The target is the bacterial 3-deoxy-D-manno-octulosonate 8-phosphate phosphatase KdsC.

Target sequence: MQDRTEKAKKIKVLILDVDGVLTDGKLYFDQQGKEYKSFNVRDGLGIKLLQKSGIKVAIISGRGSKPVALRMEMLGIDLVYLEQLDKGVALQDILLQTGCALEQVAYVGDDLIDLPVLTRVGLAIAVQDANEQILPYVDWQTRQVGGLGAVREVCDFILQAQDKLMALVESYKTS

Starting binder sequence: ENLTLQLYRSPDLNTVILMRRNAESGTYTESILERGELAKATVYTKAEARPIVDAYKREHRANGEDDMPPEDEREDLDYFF

Predicted complex (target, then binder):
Amino acid sequence: MQDRTEKAKKIKVLILDVDGVLTDGKLYFDQQGKEYKSFNVRDGLGIKLLQKSGIKVAIISGRGSKPVALRMEMLGIDLVYLEQLDKGVALQDILLQTGCALEQVAYVGDDLIDLPVLTRVGLAIAVQDANEQILPYVDWQTRQVGGLGAVREVCDFILQAQDKLMALVESYKTS
Amino acid sequence: ENLTLQLYRSPDLNTVILMRRNAESGTYTESILERGELAKATVYTKAEARPIVDAYKREHRANGEDDMPPEDEREDLDYFF
Repeated sequence: MQDRTEKAKKIKVLILDVDGVLTDGKLYFDQQGKEYKSFNVRDGLGIKLLQKSGIKVAIISGRGSKPVALRMEMLGIDLVYLEQLDKGVALQDILLQTGCALEQVAYVGDDLIDLPVLTRVGLAIAVQDANEQILPYVDWQTRQVGGLGAVREVCDFILQAQDKLMALVESYKTS
Repeated sequence: ENLTLQLYRSPDLNTVILMRRNAESGTYTESILERGELAKATVYTKAEARPIVDAYKREHRANGEDDMPPEDEREDLDYFF
């Protein structure tokens, strides 16, 4: 707990789950079975600020759908792993693609399927409403719930730990 | 963006097959990983990649592993192709 700031200073890649982290974890369907998703715009800005600061963002989801693919394109996220039945495989490929060490990776998850990643990364994070069985394996639990600002909270914390947040804030004050 | 799907994993996780769409070139790369290291990569056109992905997805769906309503197989893959 007290060392999460020191861990956040080392982060070069933030990896995010989608369902229950970038979303509220609910399934939305119409009568034809077409899936919809709801994303939080505050999280979107946090992600863009991280990318502007030189921190890569990646996605690992056990599911795949058009709303997810579209949202990641809108955010400019290049490392997107969908339909990952074993999320540890995706983590391994992210390390290969980025050249990063596990110490330089943060992960935000919400449930048991995230444990193969949470137990290996340098900064393991659970959202406020995560399944309580994962909490012994994380460094930090957010104050915000999934889909309602948890990812924004993480983005701001990493930027602050790296002394990058205030410069970004100041850049928005000028036109 | 480069979307990546996991097509196959062996029970012992020693062999994993990924398919990556390269947004810039419009090509698809099948990567075979052995014990976490790249053993082989093959670049395919969209037309070549689609039947490969369809075959793996069909086998995966037969196992009944997700919490989803029945879906049109073509719609499942439109975002990737």

All structures and effects on binding described here are computed predictions, and none has been tested experimentally.

Changing leucine 13 to glycine in the starting binder is predicted to boost binding, and this mutant becomes the baseline. Leu13 sits in a loop and only grazes target Asp86, while glycine makes no lasting contact. Binder Gln6 and Leu18 also stop packing against target Val89 and Asp93, respectively, so the contacts do not explain the gain.

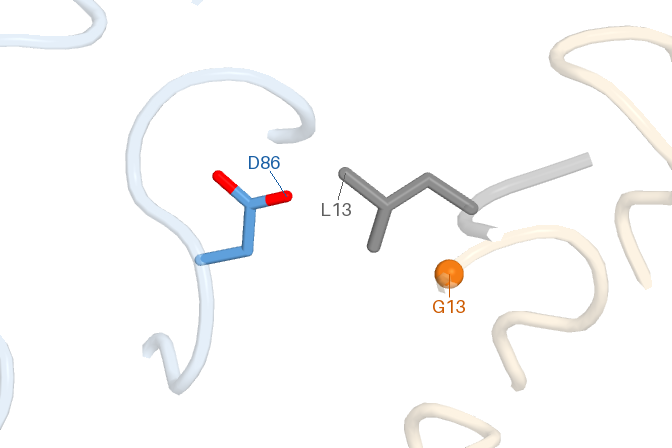
Leucine 13 to glycine beside target Asp86, with the old side chain in gray, the new residue in orange and the target in blue. These views use one predicted model apiece and draw its polar contacts as dashes; the discussion ignores those that don't recur across predictions.

Combining leucine 5 to lysine with aspartate 67 to tryptophan is predicted to diminish binding sharply. In the baseline, Leu5 on the binder's first strand rests against target Leu82 and Glu83, and loop residue Asp67 brushes target Leu27. The mutant cannot be placed reliably on the target. A charge at a hydrophobic contact is a plausible cause, although the bulky tryptophan may contribute.

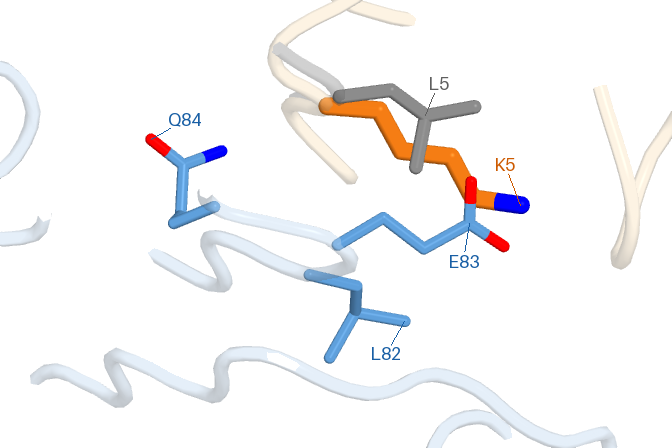
Leucine 5 to lysine, with target Leu82, Glu83 and Gln84.

Aspartate 76 to leucine, in the binder's second helix, is predicted to boost binding and is carried forward. The aspartate has no stable partner, whereas leucine packs against target Gly64, Ser65 and Glu83. A nonpolar side chain probably settles more easily beside Glu83 than another acid does. Elsewhere, binder Asn2 gains a backbone hydrogen bond with target Val80, while binder Arg20 loses its salt bridge to target Asp93.

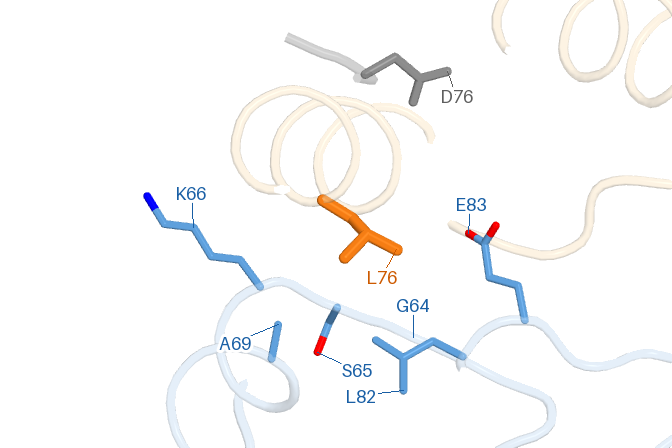
Aspartate 76 to leucine near target Gly64, Ser65 and Glu83, with the old binder overlaid on the new pose.

On the second strand, arginine 20 to tyrosine is predicted to diminish binding, so arginine stays. Arg20 only skims target Asp93 and Gln97, while the tyrosine packs against Asp93 and hydrogen bonds to it. However, binder Thr4 loses a backbone hydrogen bond to target Gln84, which suggests that the new contact comes at the expense of the first strand.

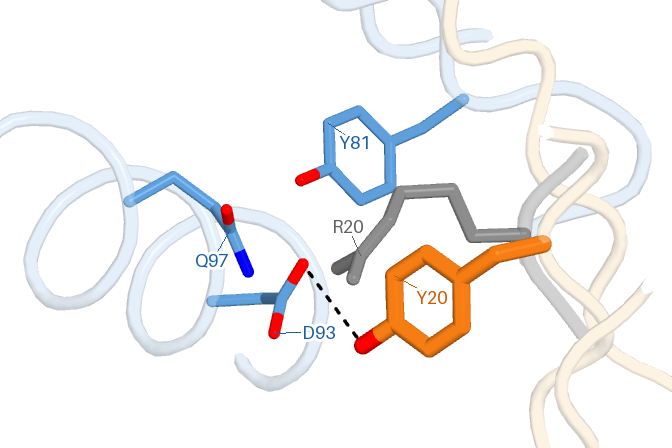
Arginine 20 to tyrosine, with target Tyr81, Asp93 and Gln97.

Aspartate 67 to glutamate leaves predicted binding about the same and is not adopted. Neither acid holds a contact with the target from this loop position, so the extra length appears to offer nothing.

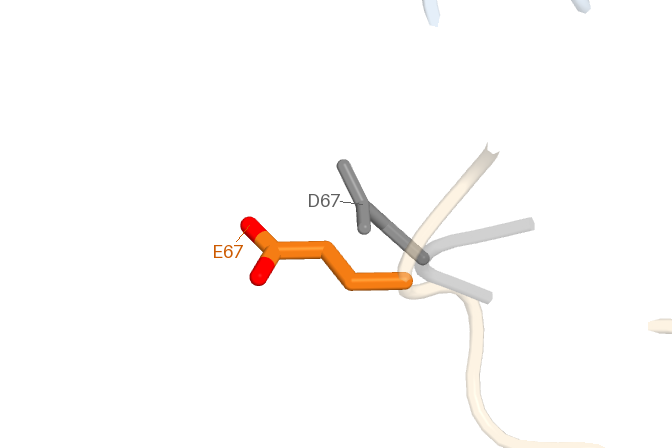
Aspartate 67 to glutamate, with no target residue near enough to be drawn.

The mutant pairing lysine 57 to methionine with tyrosine 79 to phenylalanine is predicted to diminish binding. Methionine cannot make the salt bridge that Lys57, in the binder's first helix, forms with target Glu83. In the second helix, phenylalanine keeps the packing against target Lys66, Ala69 and Leu70 but lacks the hydroxyl that bonds to target Glu73. Each substitution removes a polar link to a target acid, and either or both could account for the loss.

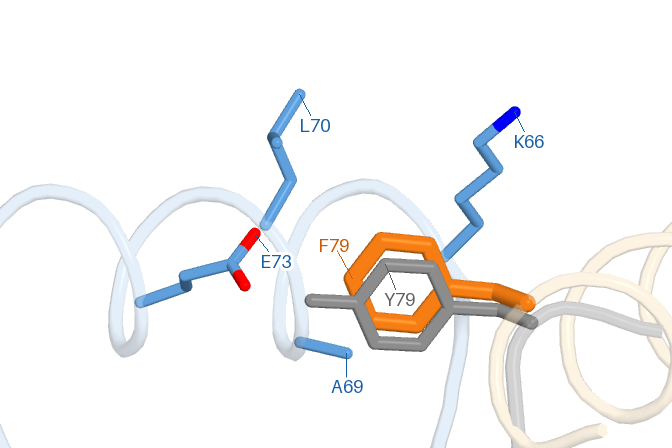
Tyrosine 79 to phenylalanine, with target Lys66, Ala69, Leu70 and Glu73.

Substituting asparagine 2 to alanine on the first strand is predicted to diminish binding. The backbone hydrogen bonds to target Asp78 and Val80 survive, but the side chain's own hydrogen bond and packing with Asp78 disappear, and binder Glu1 no longer rests on target Glu73. The asparagine thus seems to add something beyond the backbone pairing.

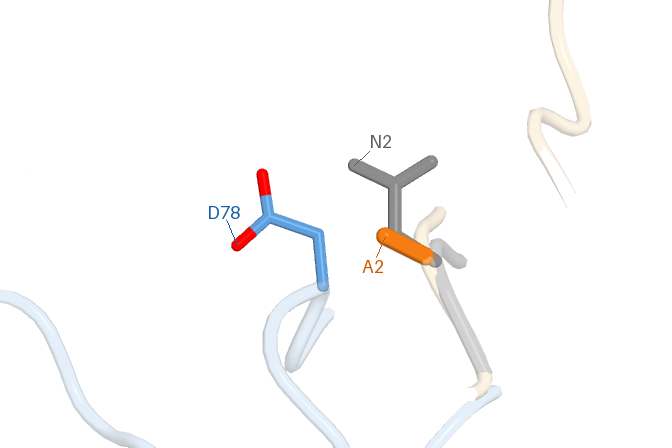
Asparagine 2 to alanine beside target Asp78.

Together, leucine 3 to tryptophan and threonine 4 to isoleucine are predicted to diminish binding greatly. Binder Leu3 normally lies against target Val80 and Leu82. Its neighbor Thr4 pairs with the backbone of those same residues, packs against target Tyr81 and hydrogen bonds to target Gln84. The mutant has no dependable bound model. An oversized ring could push the paired strands apart, but the two substitutions are not tested separately.

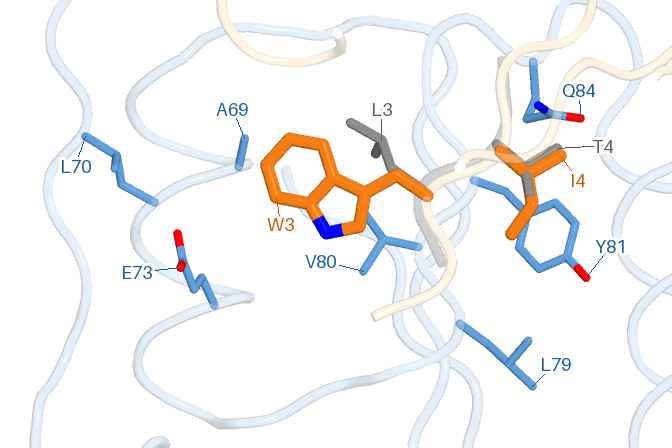
Leucine 3 to tryptophan and threonine 4 to isoleucine, with nearby target residues including Val80, Tyr81 and Gln84.

Tyrosine 79 to histidine is predicted to diminish binding. Histidine keeps the hydrogen bond to target Glu73 and the packing against target Lys66 and Leu70, but loses contact with target Ala69. The smaller, more polar ring probably covers this helix face less well, so the hydrogen bond alone seems insufficient.

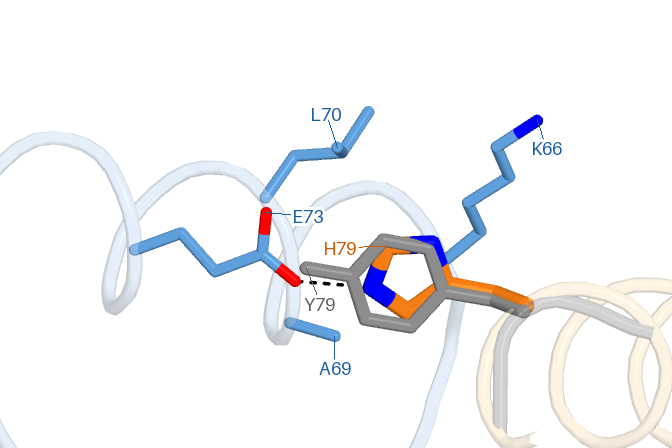
Tyrosine 79 to histidine, with target Lys66, Ala69, Leu70 and Glu73.

A mutant carrying leucine 5 to valine and leucine 18 to glutamate is predicted to diminish binding severely. The shorter valine hardly reaches target Leu82, which Leu5 packs against. On the second strand, Glu18 gives up the leucine's contact with target Asp93 and merely grazes target Val89. Binder Thr4 also loses its bond to target Gln84. Poorer packing and repulsion from Asp93 may both matter, and a restored salt bridge between binder Arg20 and Asp93 does not compensate.

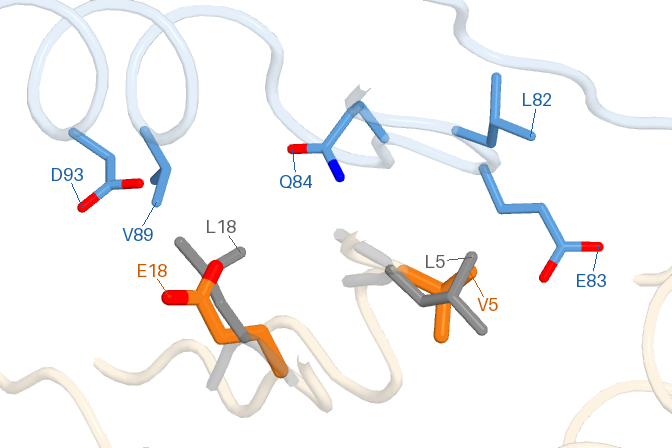
Leucine 5 to valine and leucine 18 to glutamate, with target Leu82, Glu83, Gln84, Val89 and Asp93.

On its own, leucine 3 to tyrosine is predicted to diminish binding steeply. Leucine fits against target Val80 and Leu82, whereas the tyrosine mutant yields no trustworthy bound arrangement. Taken with the earlier tryptophan mutant, this suggests that the site has room for an aliphatic side chain but not a large aromatic one.

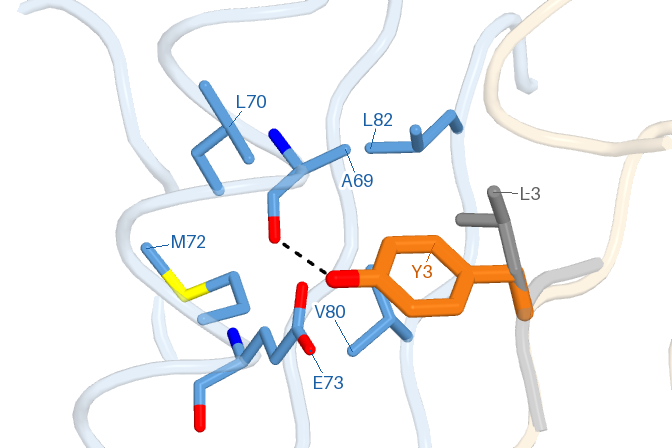
Leucine 3 to tyrosine, with target Ala69, Leu70, Met72, Glu73, Val80 and Leu82.

Glutamate 1 to methionine plus aspartate 72 to alanine is predicted to boost binding greatly, and both enter the baseline. Binder Glu1 sits against the like charge of target Glu73, while methionine packs across target Ala69, Met72, Glu73 and Val80. In the second helix, Asp72 forms a salt bridge with target Lys34 but lies close to target Glu35. Alanine trades these for a backbone hydrogen bond with target Gly33, against which binder Pro69 and Glu71 now also pack. Relief of repulsion and closer packing probably help, though each substitution's share is unknown.

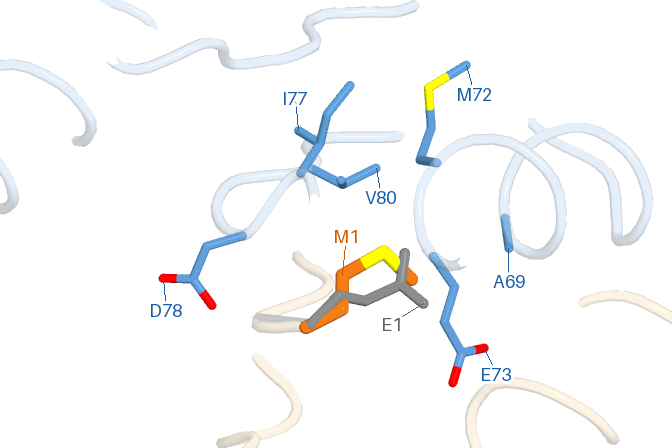
Glutamate 1 to methionine, with nearby target residues including Ala69, Met72, Glu73 and Val80.

Introducing leucine 33 to phenylalanine with aspartate 66 to leucine is predicted to boost binding, and the pair is kept. On the third strand, Leu33 scarcely meets target Val89, whereas the phenyl ring spreads over target Val89, Gln92, Asp93 and Leu96. Binder Leu38 also reaches Leu96, while binder Arg9 loses its contacts with target Leu85 and Asp86. Loop position 66 has no lasting contact before or after. The ring is the more obvious explanation, but removing an acid near this acidic surface could also help.

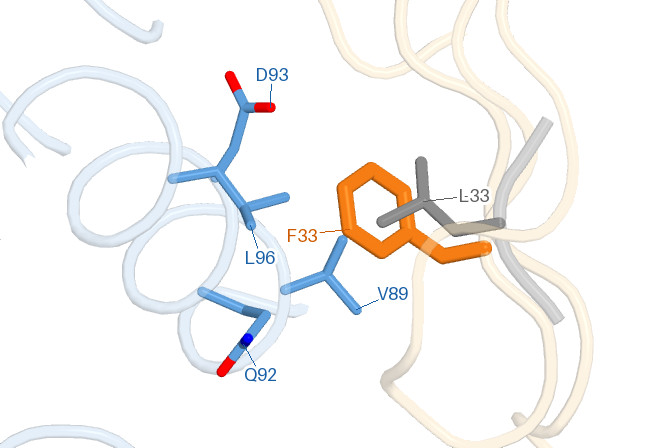
Leucine 33 to phenylalanine, with target Val89, Gln92, Asp93 and Leu96.

With glycine 13 to asparagine, predicted binding is essentially unchanged, and the baseline keeps glycine. Both residues only brush target Asp86. Binder Arg9 gains a hydrogen bond to the backbone of target Leu85, without evident benefit.

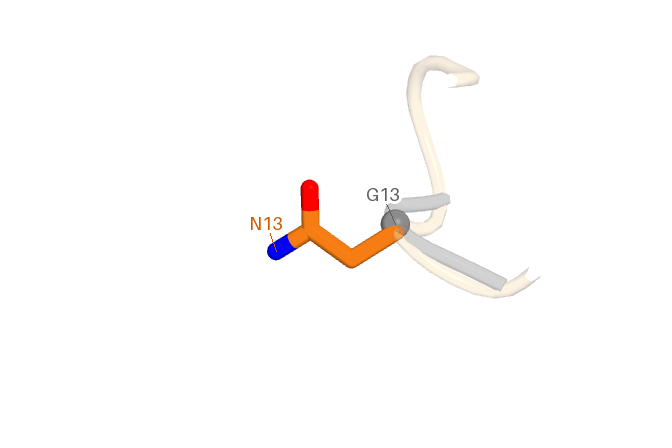
Glycine 13 to asparagine, with no target residue close enough to be shown.

Glutamine 6 to methionine, on the first strand, is predicted to have little effect on binding and is not retained. Methionine still packs against target Gln84 and Leu85, but loses the contact with target Asp86 and the hydrogen bonds to all three. Those bonds may bring little net gain because water can satisfy the same groups.

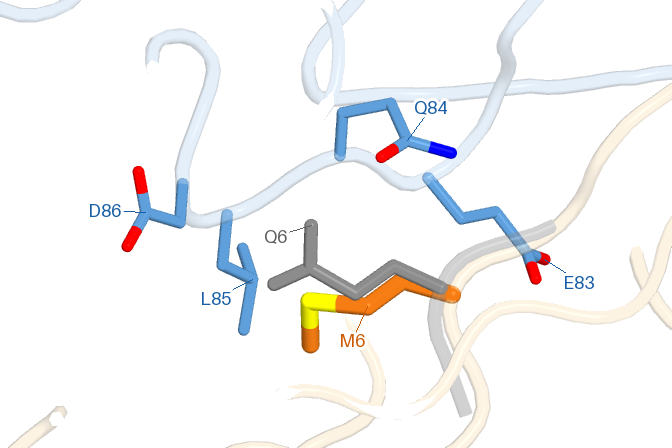
Glutamine 6 to methionine, with target Glu83, Gln84, Leu85 and Asp86.

The best design overall carries glutamate 1 to methionine, leucine 13 to glycine, leucine 33 to phenylalanine, aspartate 66 to leucine, aspartate 72 to alanine and aspartate 76 to leucine. Together these are predicted to boost binding greatly over the start.

Final binder sequence: MNLTLQLYRSPDGNTVILMRRNAESGTYTESIFERGELAKATVYTKAEARPIVDAYKREHRANGELDMPPEAERELLDYFF

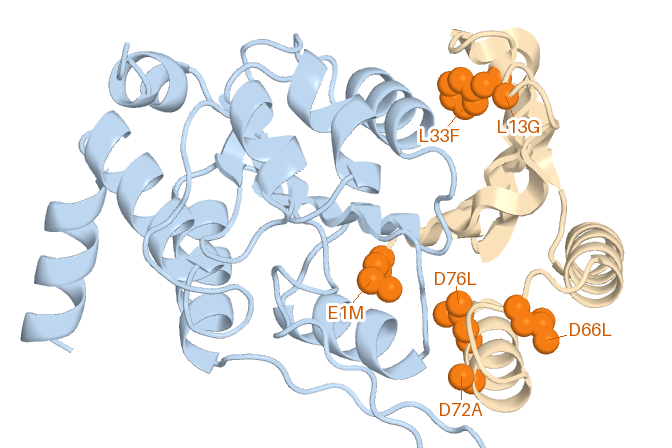
The final complex, with the target in pale blue, the binder in pale orange and the side chains that differ from the start as orange spheres.

The predictions favor a binder whose first strand pairs with the target backbone at Asp78, Val80 and Leu82. Along that strand, they favor asparagine at position 2 to bond with target Asp78, and leucines at 3 and 5 to cover target Val80 and Leu82. Around it, they favor nonpolar packing: methionine at binder position 1, leucine at 76 and, on evidence from paired substitutions, leucine at 18, phenylalanine at 33 and a small alanine at 72, the last tested only alongside Met1. Binder Tyr79 supplies both a broad ring and a hydrogen bond to target Glu73, and binder Lys57 appears worth keeping opposite target Glu83. Binder positions 6, 13 and 67 tolerate some variation.

The predictions argue against large aromatic residues at binder position 3, a smaller ring at 79 and tyrosine at 20, and probably against a charged or shortened side chain at 5. They also disfavor acids at binder positions 1, 18, 72 and 76, which lie near the target's Glu73, Asp93, Glu35 and Glu83, respectively.